An antibody against a GntR-family regulator, step by step

Our target is a transcriptional regulator of the GntR family from the Terrabacteria group, or possibly one domain of it.

Here is the target: MIQISYKDSRPIHEQVEDGIRRLVVSGALVPGEQLPSVRELASTLAINPNTIARAYRELEMQGYVCKVAGKGSFVSEGVPDDHQRITDLRSAFDEIATELLYLGIDLAALKKQLDKLACAMGGEGQND

And here is the antibody Fv we started from, each chain numbered sequentially: VH: EVQLQQSGAELVKPGASVKLSCTASGFSLGGLYVHWVKQRPEQGLEWIGRIDPEEGDTKYDPKFQGKATITADTSSNSAYLQLSSLTSEDTAVYYCSRDFMTDTFRYWGQGTLVTVSA VL: DIQMTQSPSSLSASLGGKVTITCKASQDIGKKLAWYQHKPGKGPRLLIHYASNLQPGIPSRFSGSGSGRDYSFSISNLEPEDIATYYCLQSRLSYTFGGGTKLEIK

Predicted complex (target, then binder):
């Protein structure tokens, strides 16, 4: 579910963006699936509809969501192609992995964890 | 392909318990509600309850408090409905469905028939 | 707790005709109402959400309307595939199905 925290340092619209993006990336929300209307989601989360509308526009600009006139907003069929975000994510991954290795987490355990994540996303590659 | 696959039909005796499964394929259950619905031929559809598989939070219709227990296991991408102290009133088809904060059920499992007979 | 009264409980109509089914809530549900089609051996099929919003892929001969406590669902130009049981579902407070309407074609 999407959870909103008023104690979080992120603006509310970024929390909504991050929540929906996480569900798309995890495969909980699938390509071509219709998202809740701005009004429905705003009512469910008890927040301003303009905040949801902003979050949906940002997700559309980033390629995670597409709007179909008269029909609403949908999860995009394609994978976003954002080289800068990939670069930033790689850097963050390196930092996290380095600290896990320093704390004594076994390399084989990290590899097994990546295999589990890959399996969960598509059922491809069971044991590499 | 997005599917909710339910366990097979059950024939059980009064007083026993049964546990039904609902497994997602083509999508992850984490971050979605899973709902359970009872269908009796003459009494129509009844909402039983729901679970958030990530948080484990449940909500039940009061008529099913003490009768039904809903659980989930994100590692197996599955949700479960346990029915206890079975009676003839529990003979029904049980459906699972998923919902992302719309309170509308677009995806349904195929249903599991539970028959309670002496 | 919200109660839903669906009428009629059964309905018989001719091919090409029109039928109307109603649901009345025990209190204002703010259009948080959906309509489902249910055929034996299959899971329910969502037709309409938020009182009037037709789902993608559902023929335009299905329609819904209403507000407050009073909601209507209609099928025009009835076809043999429309033989089913129809349910409303309120989702304002918890979830309550209407009693259902069995549609037969005579």

The site runs from the target's N-terminal M1 and I2 across a helix carrying R22 and L23, along a loop from G27 to S37, and into a helix carrying R39, E40, S43 and T44. The structures and outcomes you will hear about were all computed rather than measured, so real binding may differ.

At the start, heavy CDR-H1 made backbone hydrogen bonds with target M1 and G27. Heavy E54 formed a salt bridge with target R22, and heavy R98 one with target E33. Heavy F100, M101 and T102 lay against largely nonpolar surface, while light Y50 rested on target R39. A script chose the mutations, applying each set to the running best.

We began with heavy G31S, in CDR-H1, and the variant was predicted to be a better binder than the running best. The glycine had bonded to target M1 through its backbone. Serine kept that bond and added its hydroxyl as a partner for the M1 backbone, which heavy D52 now bonded too. Heavy L32 also settled against target L23 and L29, while heavy F100 lost touch with those residues and I2. Either the extra bonding or the repacking could explain the gain. We carried G31S forward.

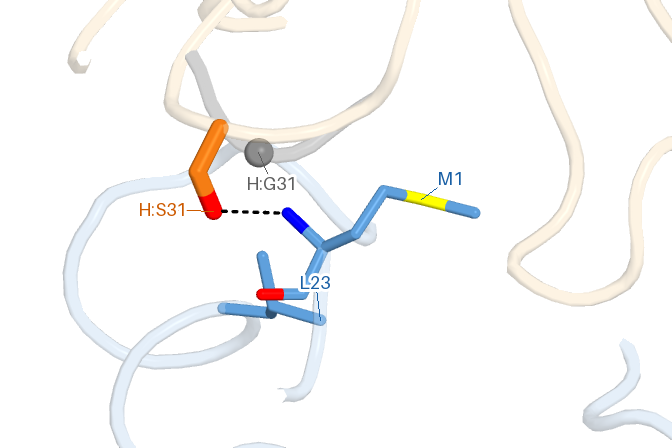
Heavy G31S beside target M1 and L23, with the old side chain in gray, the new one in orange and the target's residues in blue. Here and below, any dashes link polar atoms that lie close in one sampled model; only those that persist from model to model count as bonds in the text.

Next came heavy F100M, in CDR-H3, which sharply impaired predicted binding. The phenylalanine had lain against target P36, a natural pairing of an aromatic ring with proline. The flexible methionine lay against target E33 instead. Heavy R106 lost its salt bridge to E33, and the new bonds from heavy S31 and D52 to target M1 disappeared. Heavy M101 picked up target I2, apparently too little to compensate. We kept the phenylalanine.

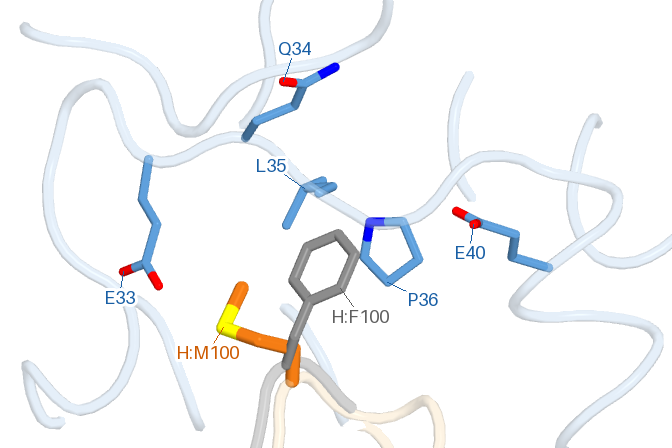
Heavy F100M with target E33, Q34, L35, P36 and E40.

Following heavy G26N, R98Y and F100H, the complex was predicted to be far less stable. Heavy G26 had only grazed target V30, but heavy R98 had bonded to the backbone of target A28 and paired with E33. Tyrosine cannot supply that positive charge, and histidine offers target P36 a smaller, more polar ring than heavy F100 did. The variant could not be placed reliably on the target, so these are only possible reasons, and we set it aside.

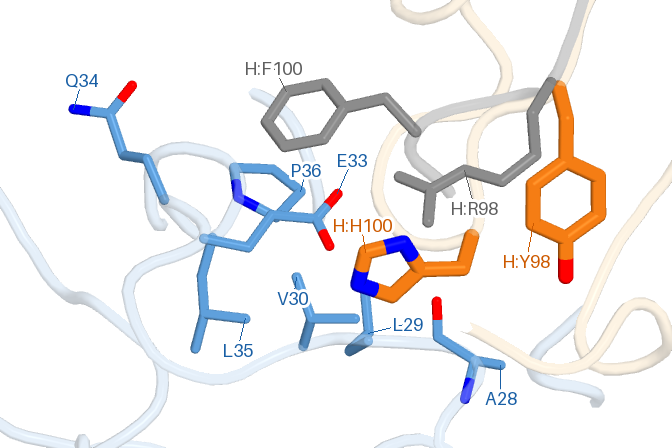
Heavy F100H and R98Y laid onto the earlier design's pose, with target A28, L29, V30 and E33 through P36.

The predicted outcome of heavy L29N, D103S and R106Y for engagement of the target was a large loss. Heavy L29 and D103 had been at the fringe of the interface. Heavy R106, in CDR-H3, had lain along target E33, formed a salt bridge with it and bonded to the backbone of Q34. Losing that arginine is the obvious suspect, although a polar residue at heavy 29 might also unsettle CDR-H1. No trustworthy pose emerged to decide between them.

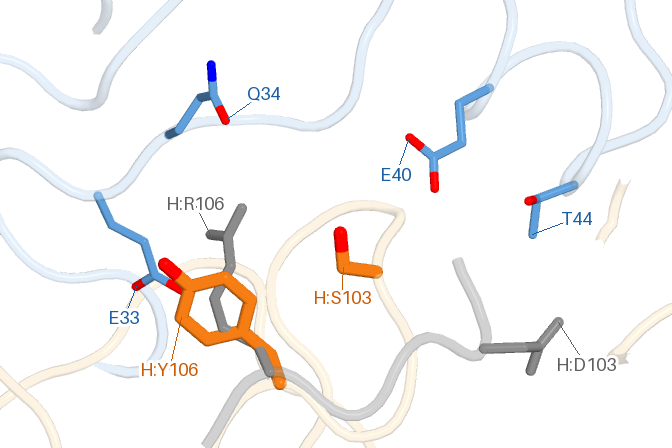
Heavy R106Y and D103S laid onto the earlier design's pose, with target E33, Q34, E40 and T44.

The variant with heavy S28Q, F100P and R106Y was predicted to be a much worse binder than the running best. Heavy S28 had sat against target G27, backbone bonded to backbone. Besides lengthening that side chain, this step removed the aromatic ring from target P36 and an arginine from target E33, and proline may have constrained CDR-H3. With the binding mode uncertain, we could not divide the blame.

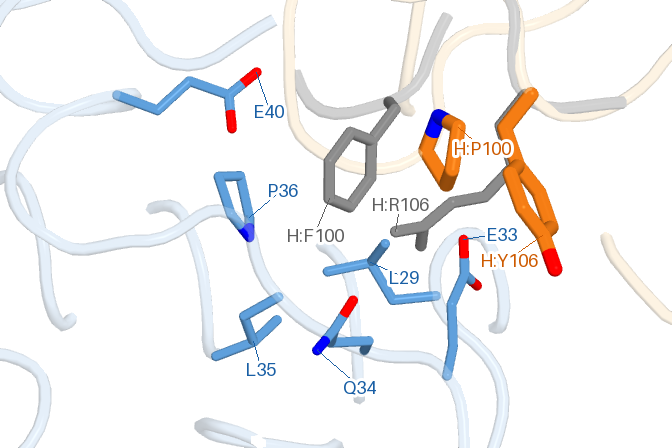
Heavy F100P and R106Y laid onto the earlier design's pose, with target L29, E33 through P36, and E40.

Heavy G30V deserves a look, because it severely impaired predicted binding on its own. This CDR-H1 glycine had merely brushed target A28, and the valine variant had no dependable pose, so the contacts do not explain the result. Perhaps the loop needs a backbone shape that glycine allows and branched valine resists. The glycine stayed.

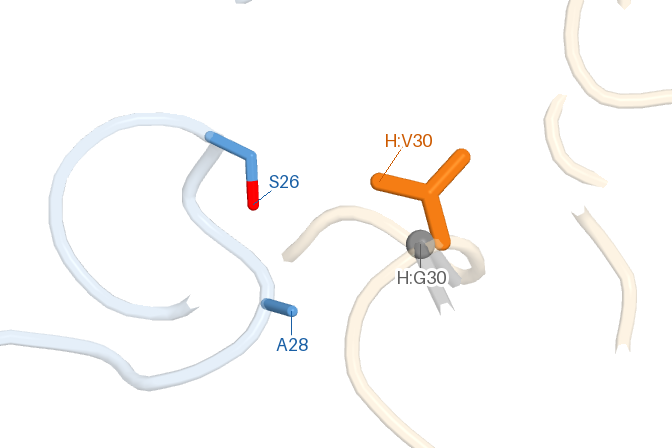
Heavy G30V laid onto the earlier design's pose, with target S26 and A28.

With heavy L29I, heavy Y33R and light N53S, the modelled complex was much less stable. Heavy L29 had hardly reached target A28, but heavy Y33 had covered target M1, and light N53 in CDR-L2 had hydrogen-bonded to target S37. Arginine is plausibly a poor neighbor for an N-terminal methionine, and serine may be too short to reach S37. The new contacts could not be modelled with confidence.

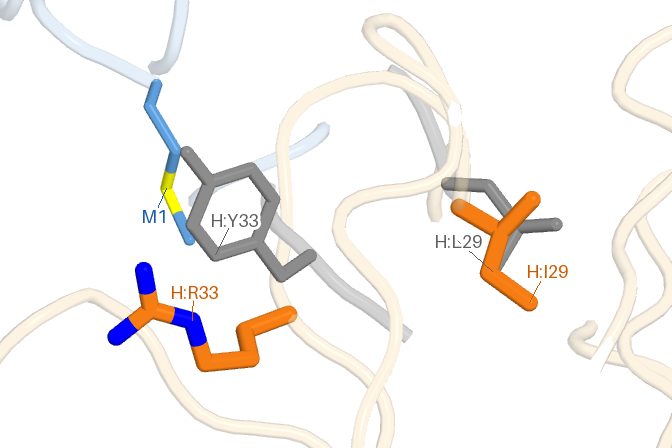
Heavy Y33R and L29I with target M1.

For heavy Y33G, E54F and Y107F, the computed outcome was a large loss of engagement. Glycine removed the ring lying on target M1, and phenylalanine at heavy 54, in CDR-H2, removed the charge paired with target R22. Heavy Y107F looks milder, since it keeps the ring that had rested on target E33. No clear pose was found, however, and the running best stood.

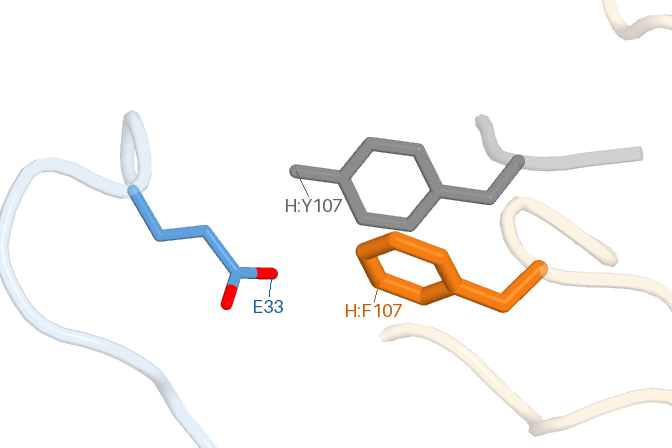
Heavy Y107F with target E33.

Heavy S28D, heavy R98K and light G30Q gave a far worse predicted binder. Aspartate put a charge where serine had met target G27, and glutamine added bulk where light G30 had skimmed target S43. Lysine kept the charge at heavy 98, but it may not bridge target E33 and the A28 backbone as arginine's broad end group did. Without a reliable pose, that remained a guess.

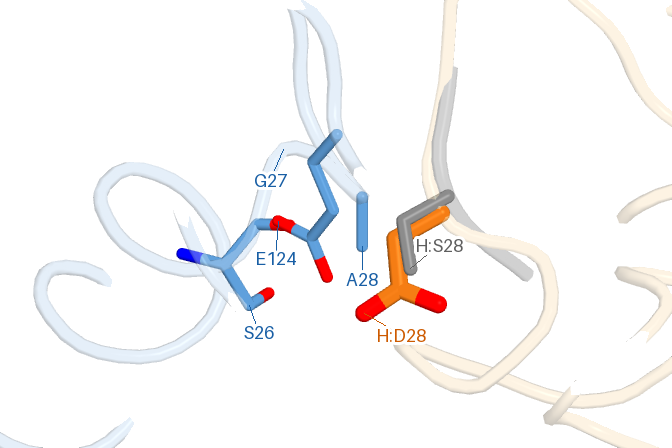
Heavy S28D laid onto the earlier design's pose, with target S26, G27, A28 and E124.

Now consider heavy F100Y, which greatly weakened predicted binding. The tyrosine stayed on target P36, also touched Q34, and hydrogen-bonded to the backbone of Q34 and L35. But heavy T102 lost its bond to target E40 and its packing against L41, and heavy D52 let go of target M1. Accommodating the hydroxyl seems to have cost the neighbors more than it earned, so we again kept phenylalanine.

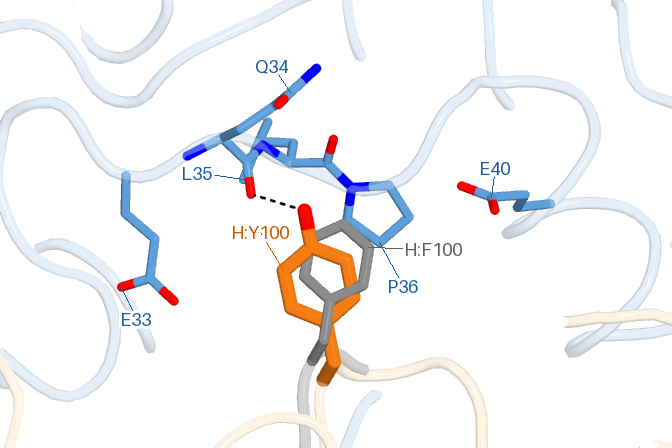
Heavy F100Y with target E33, Q34, L35, P36 and E40.

After heavy S28N, light G30D and light K32H, the complex was predicted to be more stable. Heavy N28 preserved the contacts with target G27 and added a bond to the S26 backbone. In CDR-L1, light D30 hydrogen-bonded to target S43, which glycine had scarcely reached. Light H32 exchanged lysine's bond to target T44 for one to S43 and packed against both residues. Compact polar side chains would seem to suit these small hydroxyl-bearing partners. Heavy F27 also met target V30, while the side chain of heavy S31 and heavy D52 lost their bonds to target M1. No single mutation can claim the gain, and we carried all three forward.

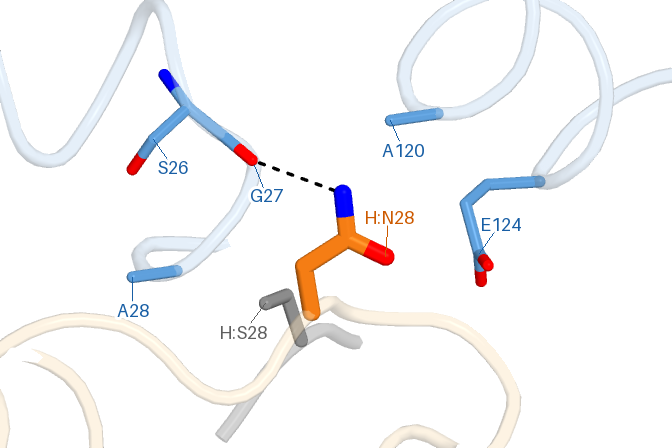
Heavy S28N with target S26, G27, A28, A120 and E124.

The predicted result of heavy S31V, light H32N and light Y50R was a large loss. Heavy S31 had held a backbone bond to target M1, where valine might crowd the approach. The ring of light H32 had covered target S43 and T44, and that of light Y50 had covered R39, E40 and S43. Both rings were gone, and the new arginine might repel target R39. The pose was too uncertain to check, and we dropped the variant.

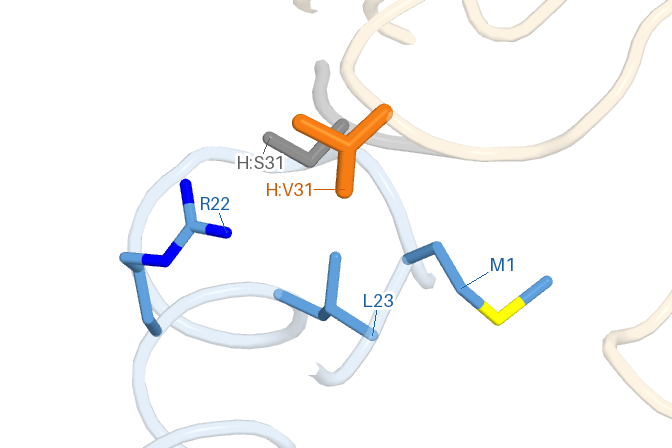
Heavy S31V with target M1, R22 and L23.

The variant with heavy R106H, light H32Y and light Y50L was also expected to bind far worse than the running best. Histidine is shorter than arginine and mostly neutral, a doubtful partner for target E33. Tyrosine at light 32 may be too large beside target S43 and T44, while leucine at light 50 lacks the flat face that had lain on R39 and E40. Here too, no convincing pose was available.

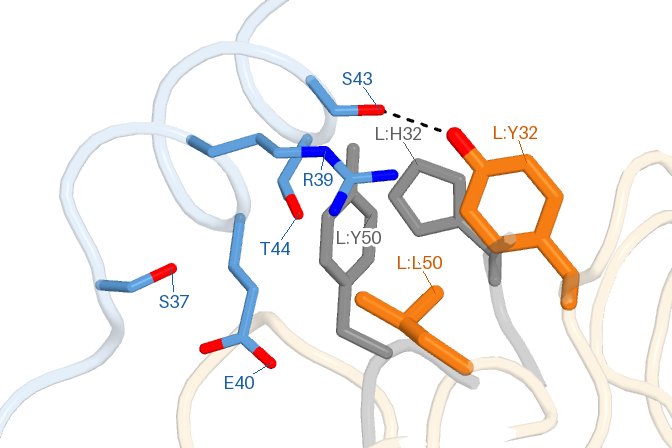
Light Y50L and H32Y with target S37, R39, E40, S43 and T44.

Take heavy S31F, M101Y and R106N, which together badly impaired predicted binding. Heavy M101 had by now nestled against target L23, L29 and P36, a nonpolar patch that may fit a pliable chain better than a rigid, hydroxyl-tipped ring. Phenylalanine brought bulk next to target M1, and asparagine removed a charge from beside target E33. The variant could not be positioned with any assurance, leaving the cause unresolved.

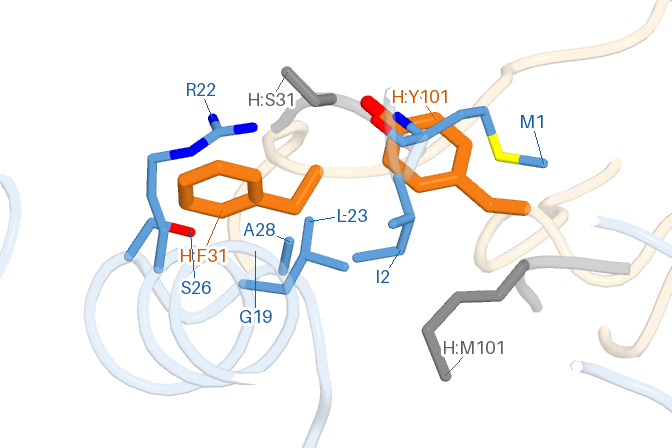
Heavy M101Y and S31F laid onto the earlier design's pose, with target M1, I2, G19, R22, L23, S26 and A28.

Following heavy S31G, D52L and F100M, the modelled complex was more stable. The restored glycine kept the backbone bond to target M1, and the serine's extra bond had already been lost. Heavy L52, like the aspartate before it, made only glancing contact, while heavy L32 gained packing against M1. Heavy M100 gave up phenylalanine's contact with target L35 but stayed on P36. Remember that F100M alone had fared very poorly when it shifted to target E33, so its effect apparently depended on its surroundings. These small contact changes do not say which mutation helped. We kept all three.

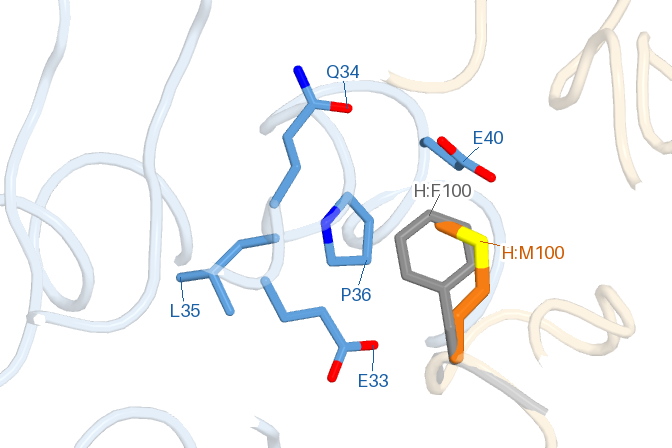
Heavy F100M with target E33, Q34, L35, P36 and E40.

That variant was the overall best, predicted to bind far better than the start, with a confidently modelled interface. Its net mutations were heavy S28N, D52L and F100M, and light G30D and K32H.

Here is its sequence: VH: EVQLQQSGAELVKPGASVKLSCTASGFNLGGLYVHWVKQRPEQGLEWIGRILPEEGDTKYDPKFQGKATITADTSSNSAYLQLSSLTSEDTAVYYCSRDMMTDTFRYWGQGTLVTVSA VL: DIQMTQSPSSLSASLGGKVTITCKASQDIDKHLAWYQHKPGKGPRLLIHYASNLQPGIPSRFSGSGSGRDYSFSISNLEPEDIATYYCLQSRLSYTFGGGTKLEIK

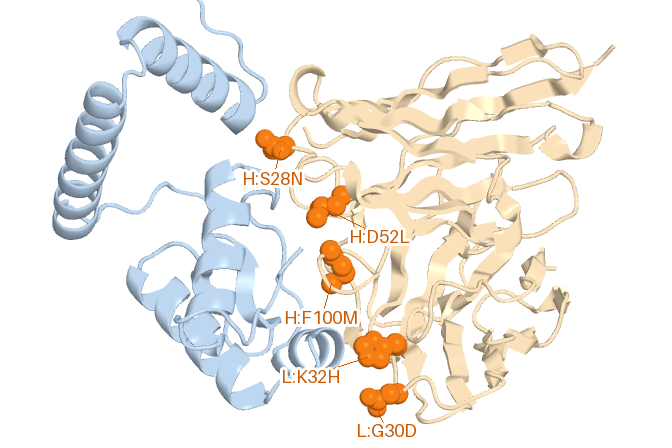
The whole final complex, with the target in pale blue, the binder in pale orange and the side chains that differ from the start as orange spheres.

So what does this target want? The predictions favor a nonpolar center, with heavy L32 and M101 on target L23 and L29, and heavy Y33 on M1. At heavy 100 they favor a nonpolar side chain that stays on target P36 and leaves heavy T102 against E40 and L41. Around that center they favor heavy R98 and R106 at target E33, heavy E54 at target R22, and small residues at heavy 30 and 31. On the helix carrying target R39 to T44, they favor the ring of light Y50 and compact hydrogen-bonding residues at light 30 and 32.

The clearest things to avoid were valine at heavy 30 and tyrosine at heavy 100, each tested alone. Replacing the charged anchors or the light-chain rings also went with large predicted losses, though only in combinations. And the predictions favor judging each mutation in its setting, since a new hydrogen bond could come at its neighbors' expense, and a residue that lost alone could belong to the best design.